# Mutating a minibinder against interleukin-2

Target, the cytokine interleukin-2 from Aotus nigriceps: APTSSSTKKTQLQLEHLLLDLQMLLNGINNYKNPKLTRMLTFKFYMPKKATELKHLQCLEEELKPLEEVLNLAQSKNFHLRDTRDIISNINVLVLELKGSETTFTCEYDDDTATIIEFLNGWITFCQSIISTLT

Starting binder, 76 residues: QKRKSRALMTEEEQFEDFVERHIRAYLEEGGELTINFIASLSDEKVEQFIKVLQRMNLSEAEKQIMLELVKEVKSQ

Folding the sequences together gives this model.
Amino acid sequence: APTSSSTKKTQLQLEHLLLDLQMLLNGINNYKNPKLTRMLTFKFYMPKKATELKHLQCLEEELKPLEEVLNLAQSKNFHLRDTRDIISNINVLVLELKGSETTFTCEYDDDTATIIEFLNGWITFCQSIISTLT
Amino acid sequence: QKRKSRALMTEEEQFEDFVERHIRAYLEEGGELTINFIASLSDEKVEQFIKVLQRMNLSEAEKQIMLELVKEVKSQ
């Protein structure tokens, strides 16, 4: 299918977001088990539905909790500066991708997620949306 | 049960939401992360933590567990 200039920009932004999410996940996976396992008890909210770019509002709303959880974990195992930069990049990309819709209210699933499930869920979201653009 | 949108929350409400999530995580599975969180709180924020704890729909035994945790962590 033909790809517009706007669609190509959106695809590039999603690919960057995907990479940033993967970098966080990889950083977490480099923790030594079992200390990491004990620190995964904090649960994240996941959207009931994540099929469109506007649903990135639900990711945006969890970025502050994500940063705080990672900061608390980093007192033991992570390099703090790299994680902050990655989350800052994610925040910028999410704000650009979700658009300026002010009436969308995120609806969260009753089931919560570990940080691993949370990151994998949003990675899958990015991959799914990219697939529809290509 | 509908979760409140964080876009509509003040910073104080966001902190209180974060406190509730830590309390539930600790009561359900324990966790070094919640201990680290409590240890990081100023005296003012500890007071706010306790206010949130007292208003949560928890048994008295659960509230006592968390109060004892706060005391132990902050006495160090």

The site combines a hydrophobic patch (target F42, P65, V69 and L72) with acidic E61 and E62 and aromatic Y45 and Y108. The binder meets it with an N-terminal loop and its first two helices.

All structures and binding effects here are model predictions, and experiments might show otherwise. Each candidate is made from the best design so far, called the template, and compared with it.

## F18R/R21M

F18R/R21M makes predicted binding much weaker. In helix 1, R18 pairs with target E68 but gives up packing on F42 and V69 and sits near positively charged K64. M21 still touches target F42 and Y45, but cannot reproduce arginine's bonds to E62 and the K43 backbone. Either mutation could be responsible.

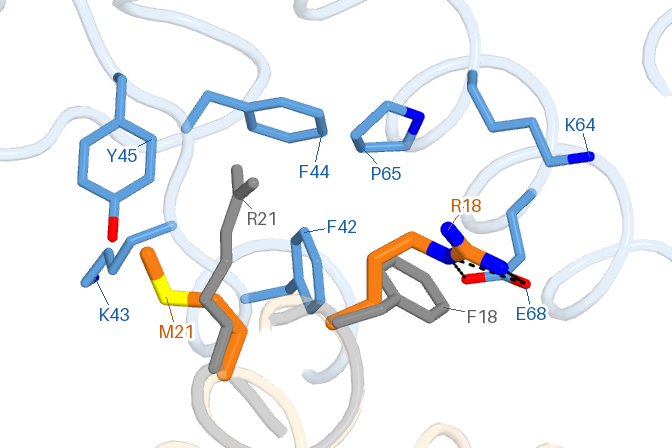
F18R/R21M, with old side chains gray, new ones orange, and target residues including F42, Y45, K64 and E68 blue. In every panel, a dashed line is a polar contact in that particular model; the text counts only contacts that most of the models share.

## R3Y/R6Y

With R3Y/R6Y, predicted binding is weaker. Both loop tyrosines preserve the arginines' packing, Y3 against target Y45 and Y108, Y6 against target E61 and P65. Hydrogen bonds from position 6 to target E61 and from binder D17 to target Y45 disappear, which may explain the decline.

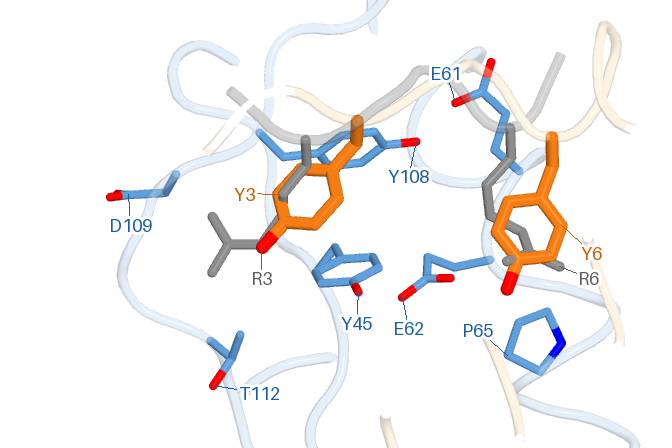
R3Y/R6Y beside target Y45, E61, P65 and Y108.

## R21I/L33Y

Predicted binding is much weaker for R21I/L33Y. The binder can no longer be placed reliably, so its new contacts are unknown. Isoleucine cannot supply R21's salt bridge to target E62, and tyrosine may be too bulky where L33, in helix 2, meets target V69, L72 and A73.

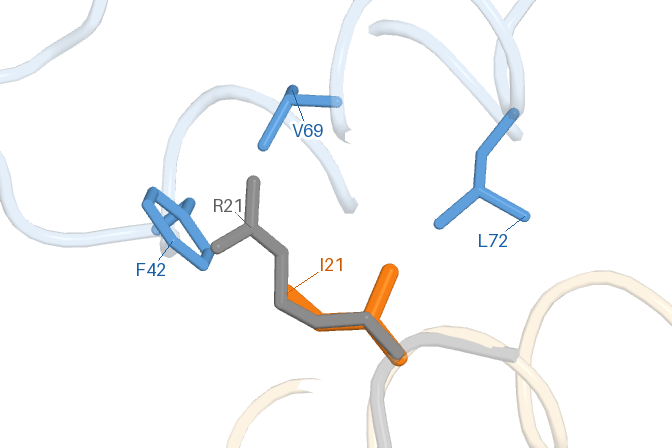
R21I with target F42, V69 and L72, the old binder overlaid on the new pose.

## R3H/Q14E

R3H/Q14E gives stronger predicted binding and becomes the template. H3 keeps the loop against target Y45 and Y108. In helix 1, Q14 only grazes target K64, whereas E14 forms a salt bridge with it, a plausible but unisolated source of the gain.

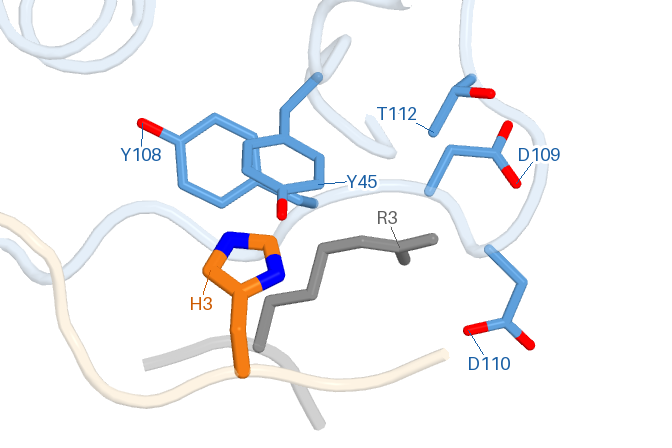
R3H beside target Y45 and Y108.

## H3R/L33F/K51E/M66V

For H3R/L33F/K51E/M66V, predicted binding is much weaker. R3 adds a hydrogen bond to target Y45, but binder R6 loses its salt bridge to target E62. F33 leaves target A73 and reaches M39 and F42, perhaps fitting less well than leucine. Binder positions 51 and 66, in helices 3 and 4, make no lasting target contact.

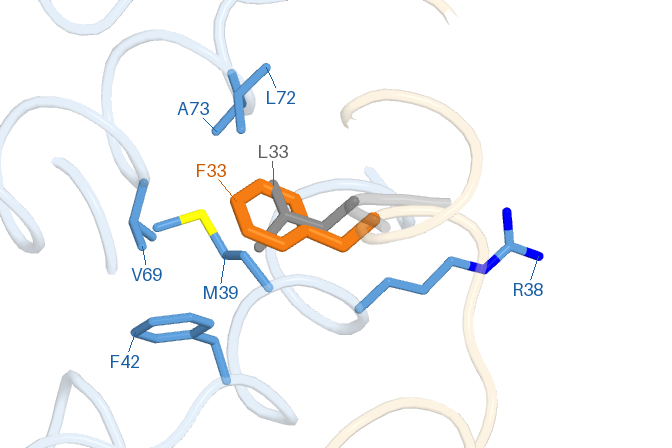
L33F among target M39, F42, V69 and L72.

## H22M/E47K

Predicted binding is stronger with H22M/E47K, which is carried forward. In helix 1, M22 rests on target F42 as histidine does, and its flexible, nonpolar chain may suit that ring better. Position 47, in helix 3, stays off the interface. The contacts do not establish which mutation helps.

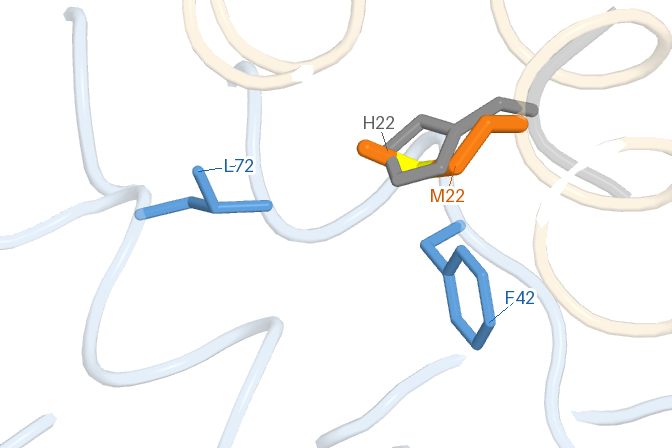
H22M beside target F42 and L72.

## H3R/A7K

H3R/A7K leaves predicted binding about the same, and the template stays. R3 forms salt bridges with target E61 and E62, while K7, also in the loop, hydrogen-bonds to the backbone of target E101, T102 and F104. Binder R6 loses its own bridge to target E62, so the arginines may simply trade roles.

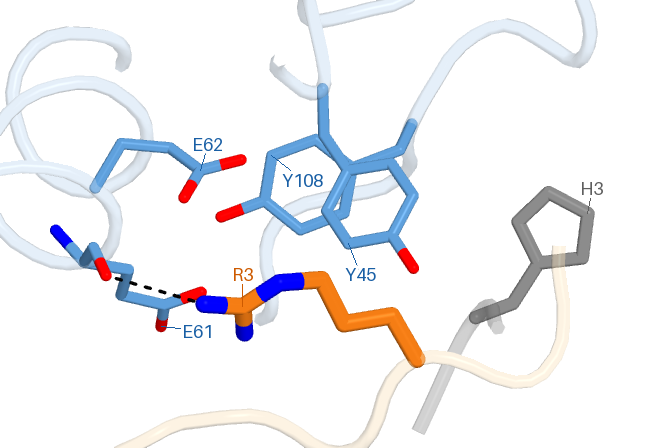
H3R with target Y45, E61, E62 and Y108, the old binder overlaid on the new pose.

## A7K/Q48R

With A7K/Q48R, predicted binding is essentially unchanged, so neither is kept. K7 retains alanine's backbone hydrogen bond to target E61 and adds packing on Q57 and E61. Binder R48, in helix 3, has no stable partner. Lost helix 2 contacts with target L72 and A73 may offset the additions.

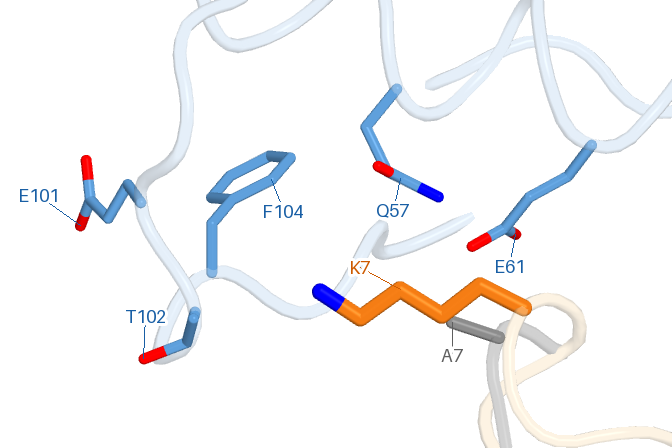
A7K near target Q57 and E61.

## A7K/E14Q/M22H/N36D

A7K/E14Q/M22H/N36D weakens predicted binding. K7 reaches the backbone of target T102 and F104, and D36 in helix 2 exchanges a hydrogen bond to the target L72 backbone for salt bridges with K35 and R38. The two reversions remove the bridge to target K64 and return histidine to target F42, possibly outweighing the new bonds.

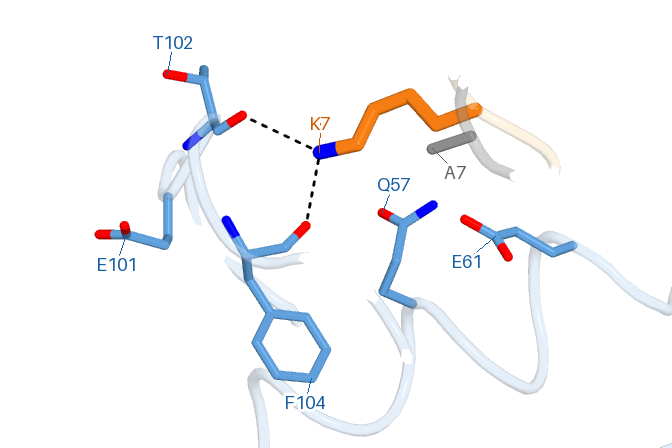
A7K with target E61, T102 and F104.

## G31Y/L33I

Predicted binding is weaker with G31Y/L33I. Y31 gives a previously unengaged loop position contacts with target R38, M39 and T41, while I33 keeps target L72 and A73 and adds M39. Binder E29 loses its bridge to target K43, but the contacts offer no clear explanation. Replacing glycine might strain the loop.

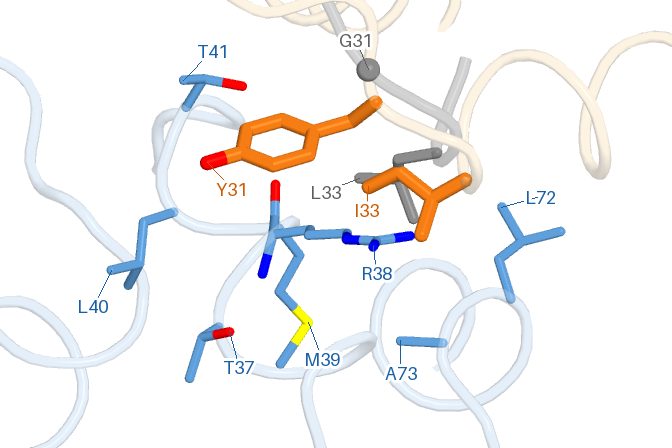
G31Y/L33I beside target R38, M39, T41 and L72.

## D17V/F37I

D17V/F37I yields much weaker predicted binding, with no dependable placement of the binder. Valine cannot make the hydrogen bond from D17, in helix 1, to target Y45. In helix 2, isoleucine may cover target L72 less well than the F37 ring does. Their effects cannot be separated.

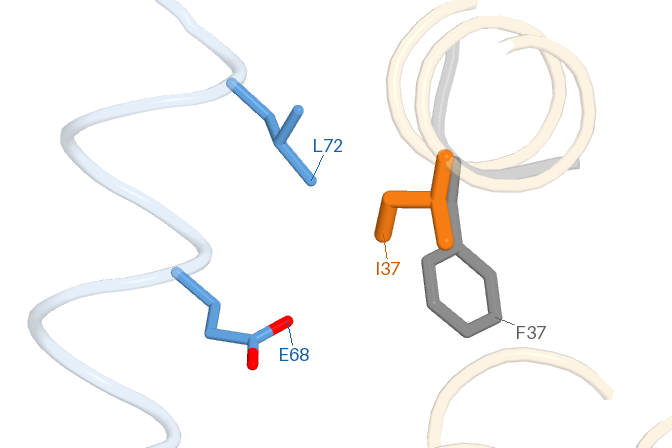
F37I near target E68 and L72.

## H3F/R21Y

For H3F/R21Y, predicted binding is much weaker, and the modelled pose is uncertain. Phenylalanine lacks the polar atoms that link H3 to the backbone of target Y108. Tyrosine lacks the charge that pairs R21 with target E62, plausibly the greater loss.

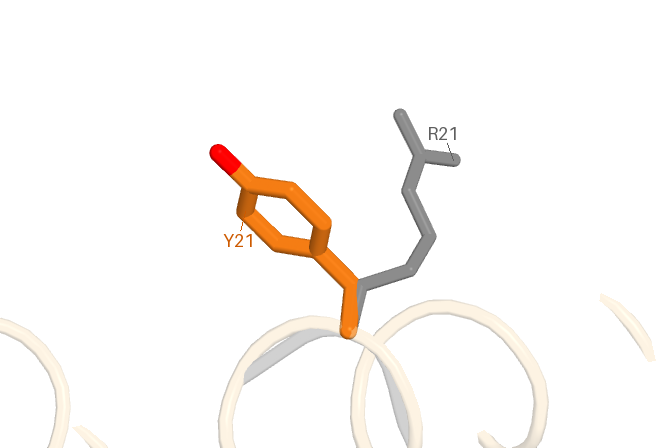
R21Y, the old binder overlaid on the new pose, with no target residue close enough to draw.

## H3K/R21I

H3K/R21I results in weaker predicted binding. K3 lies against target Y45 and Y108 without histidine's hydrogen bond. I21 touches target F42 and K43 but loses Y45, the E62 salt bridge and the K43 backbone bond. Packing alone again appears insufficient at position 21.

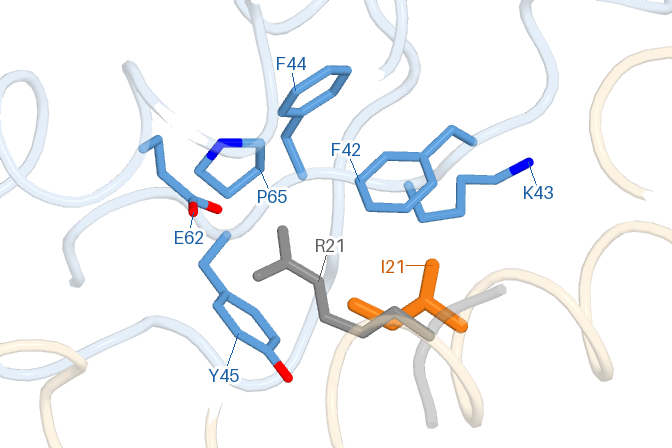
R21I among target F42, K43, Y45 and E62.

## H3R/A7K/E11P/G30P

With H3R/A7K/E11P/G30P, predicted binding is stronger, and this candidate becomes the template. R3 only brushes target Y108, while K7 keeps the backbone bond to target E61 and adds packing on Q57. Binder D17 and A25 gain contacts with target Y45, T41 and F42.

Neither proline engages the target steadily. Because H3R/A7K alone is neutral, the prolines probably contribute, perhaps by stiffening the start of helix 1 (P11) and the loop after that helix (P30).

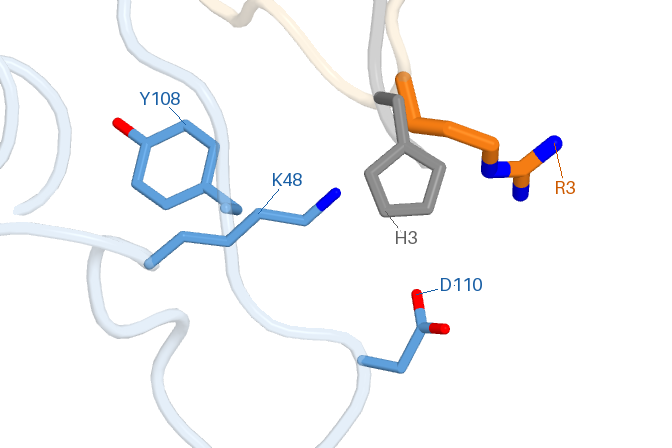
H3R near target K48, Y108 and D110.

## K7L/M22T/E32K/L33E

Predicted binding holds about level with K7L/M22T/E32K/L33E, which is not adopted. L7 rests on target Q57, E60 and E61 without the backbone bond, and T22 largely withdraws from target F42. In helix 2, K32 swaps a salt bridge with target R38 for a backbone bond with M39, while E33 hydrogen-bonds to the backbone of target T41 and F42. The binder shifts, and the new bonds may balance the losses.

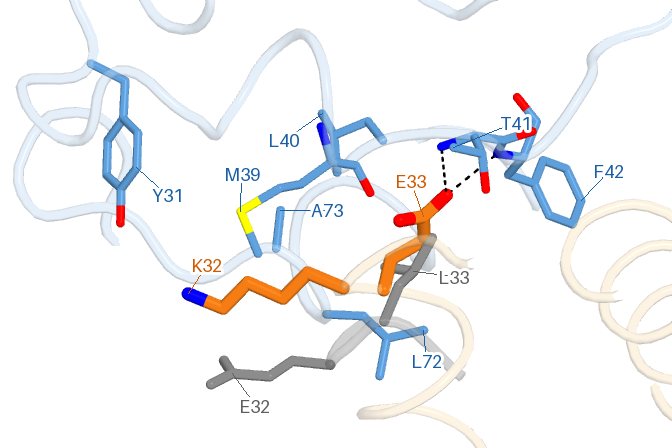
E32K/L33E beside target M39, T41, F42 and L72.

## R6E/E14Q

R6E/E14Q makes little difference to predicted binding, and the template stands. E6 gives up arginine's contacts with target Y45, E61 and E62. Binder E14 has no steady partner in this template, so glutamine presumably costs little. The binder repositions and its Q1 bonds to target Q57 and T102, possibly compensating.

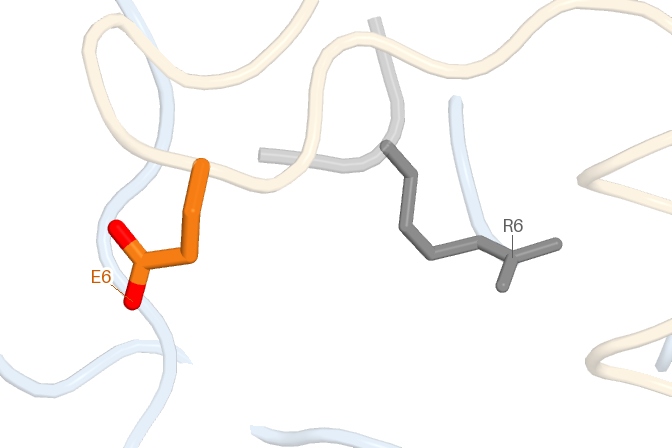
R6E, the old binder overlaid on the new pose, with no target residue near enough to show.

## E32L/L33F/F37L/Q54E

Predicted binding is much weaker for E32L/L33F/F37L/Q54E. L32 loses the salt bridge to target R38, L37 scarcely reaches target L72, and E54 in helix 3 remains unengaged. F33 spreads across more of the hydrophobic patch, yet binder D17 and R21 lose hydrogen bonds to target Y45 and K43. The larger ring may disturb how helix 1 sits.

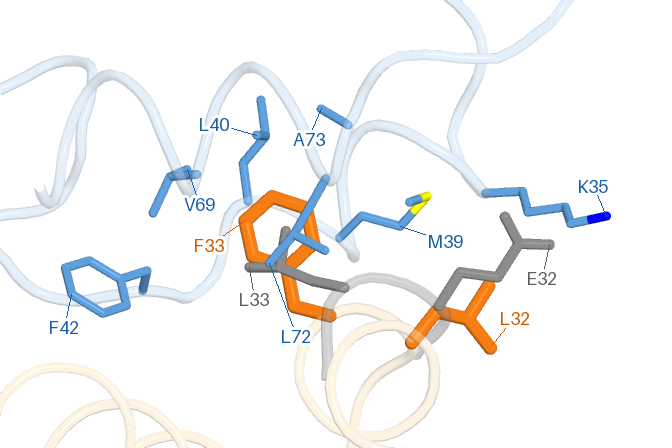
E32L/L33F among target K35, M39, F42 and L72.

## K2I/P11E/A25D/L33F

K2I/P11E/A25D/L33F leads to much weaker predicted binding. Neither I2 in the loop nor E11 holds a target contact, though any stiffening from P11 is gone. D25 hydrogen-bonds to target T41 but loses alanine's packing on T41 and F42. F33 again trades target A73 for M39 and F42, consistent with a poor fit.

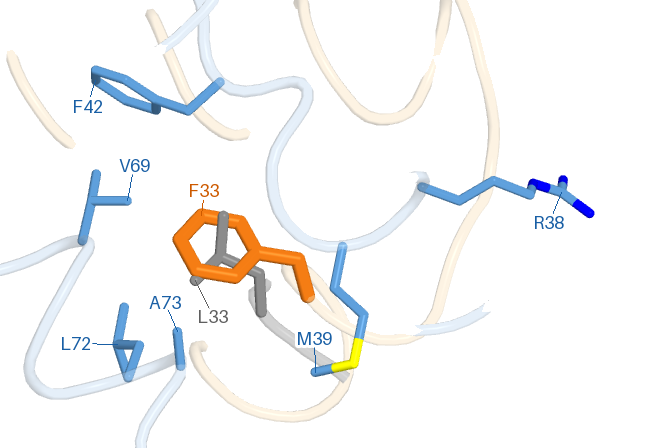
L33F beside target M39, F42, V69 and A73.

## The final design and what the target wants

The best design comes from H3R/A7K/E11P/G30P: QKRKSRKLMTPEEEFEDFVERMIRAYLEEPGELTINFIASLSDEKVKQFIKVLQRMNLSEAEKQIMLELVKEVKSQ

Relative to the start it carries A7K/E11P/Q14E/H22M/G30P/E47K, with position 3 back to arginine. Its predicted binding is much stronger, and its interface is modelled with confidence.

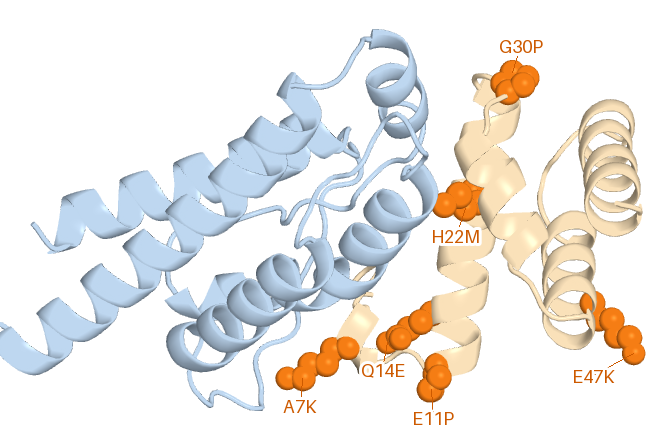
The final complex, with the target pale blue, the binder pale orange and side chains that differ from the start as orange spheres.

The predictions favor a helix 1 that combines nonpolar packing with polar anchors. F18 and M22 cover target F42, small A25 fits against target T41 and F42, and D17 hydrogen-bonds to target Y45. Arginine at position 21 both packs on target F42 and Y45 and bonds to E62 and the K43 backbone. Every candidate replacing it fares worse, although each also carries another mutation.

In helix 2, the predictions favor L33 and F37 around target L72, supported by N36 at that residue's backbone and E32 at target R38. Glutamate at 33 is tolerated in one shifted pose, but aromatic residues there always accompany much weaker predicted binding. The N-terminal loop is more forgiving, and prolines at 11 and 30 appear useful without direct contact.

The changes to avoid, by these predictions, are removing R21's charge, putting a ring at 33 and, less certainly, replacing D17, F18 or F37. Extra contacts alone are no assurance of stronger predicted binding.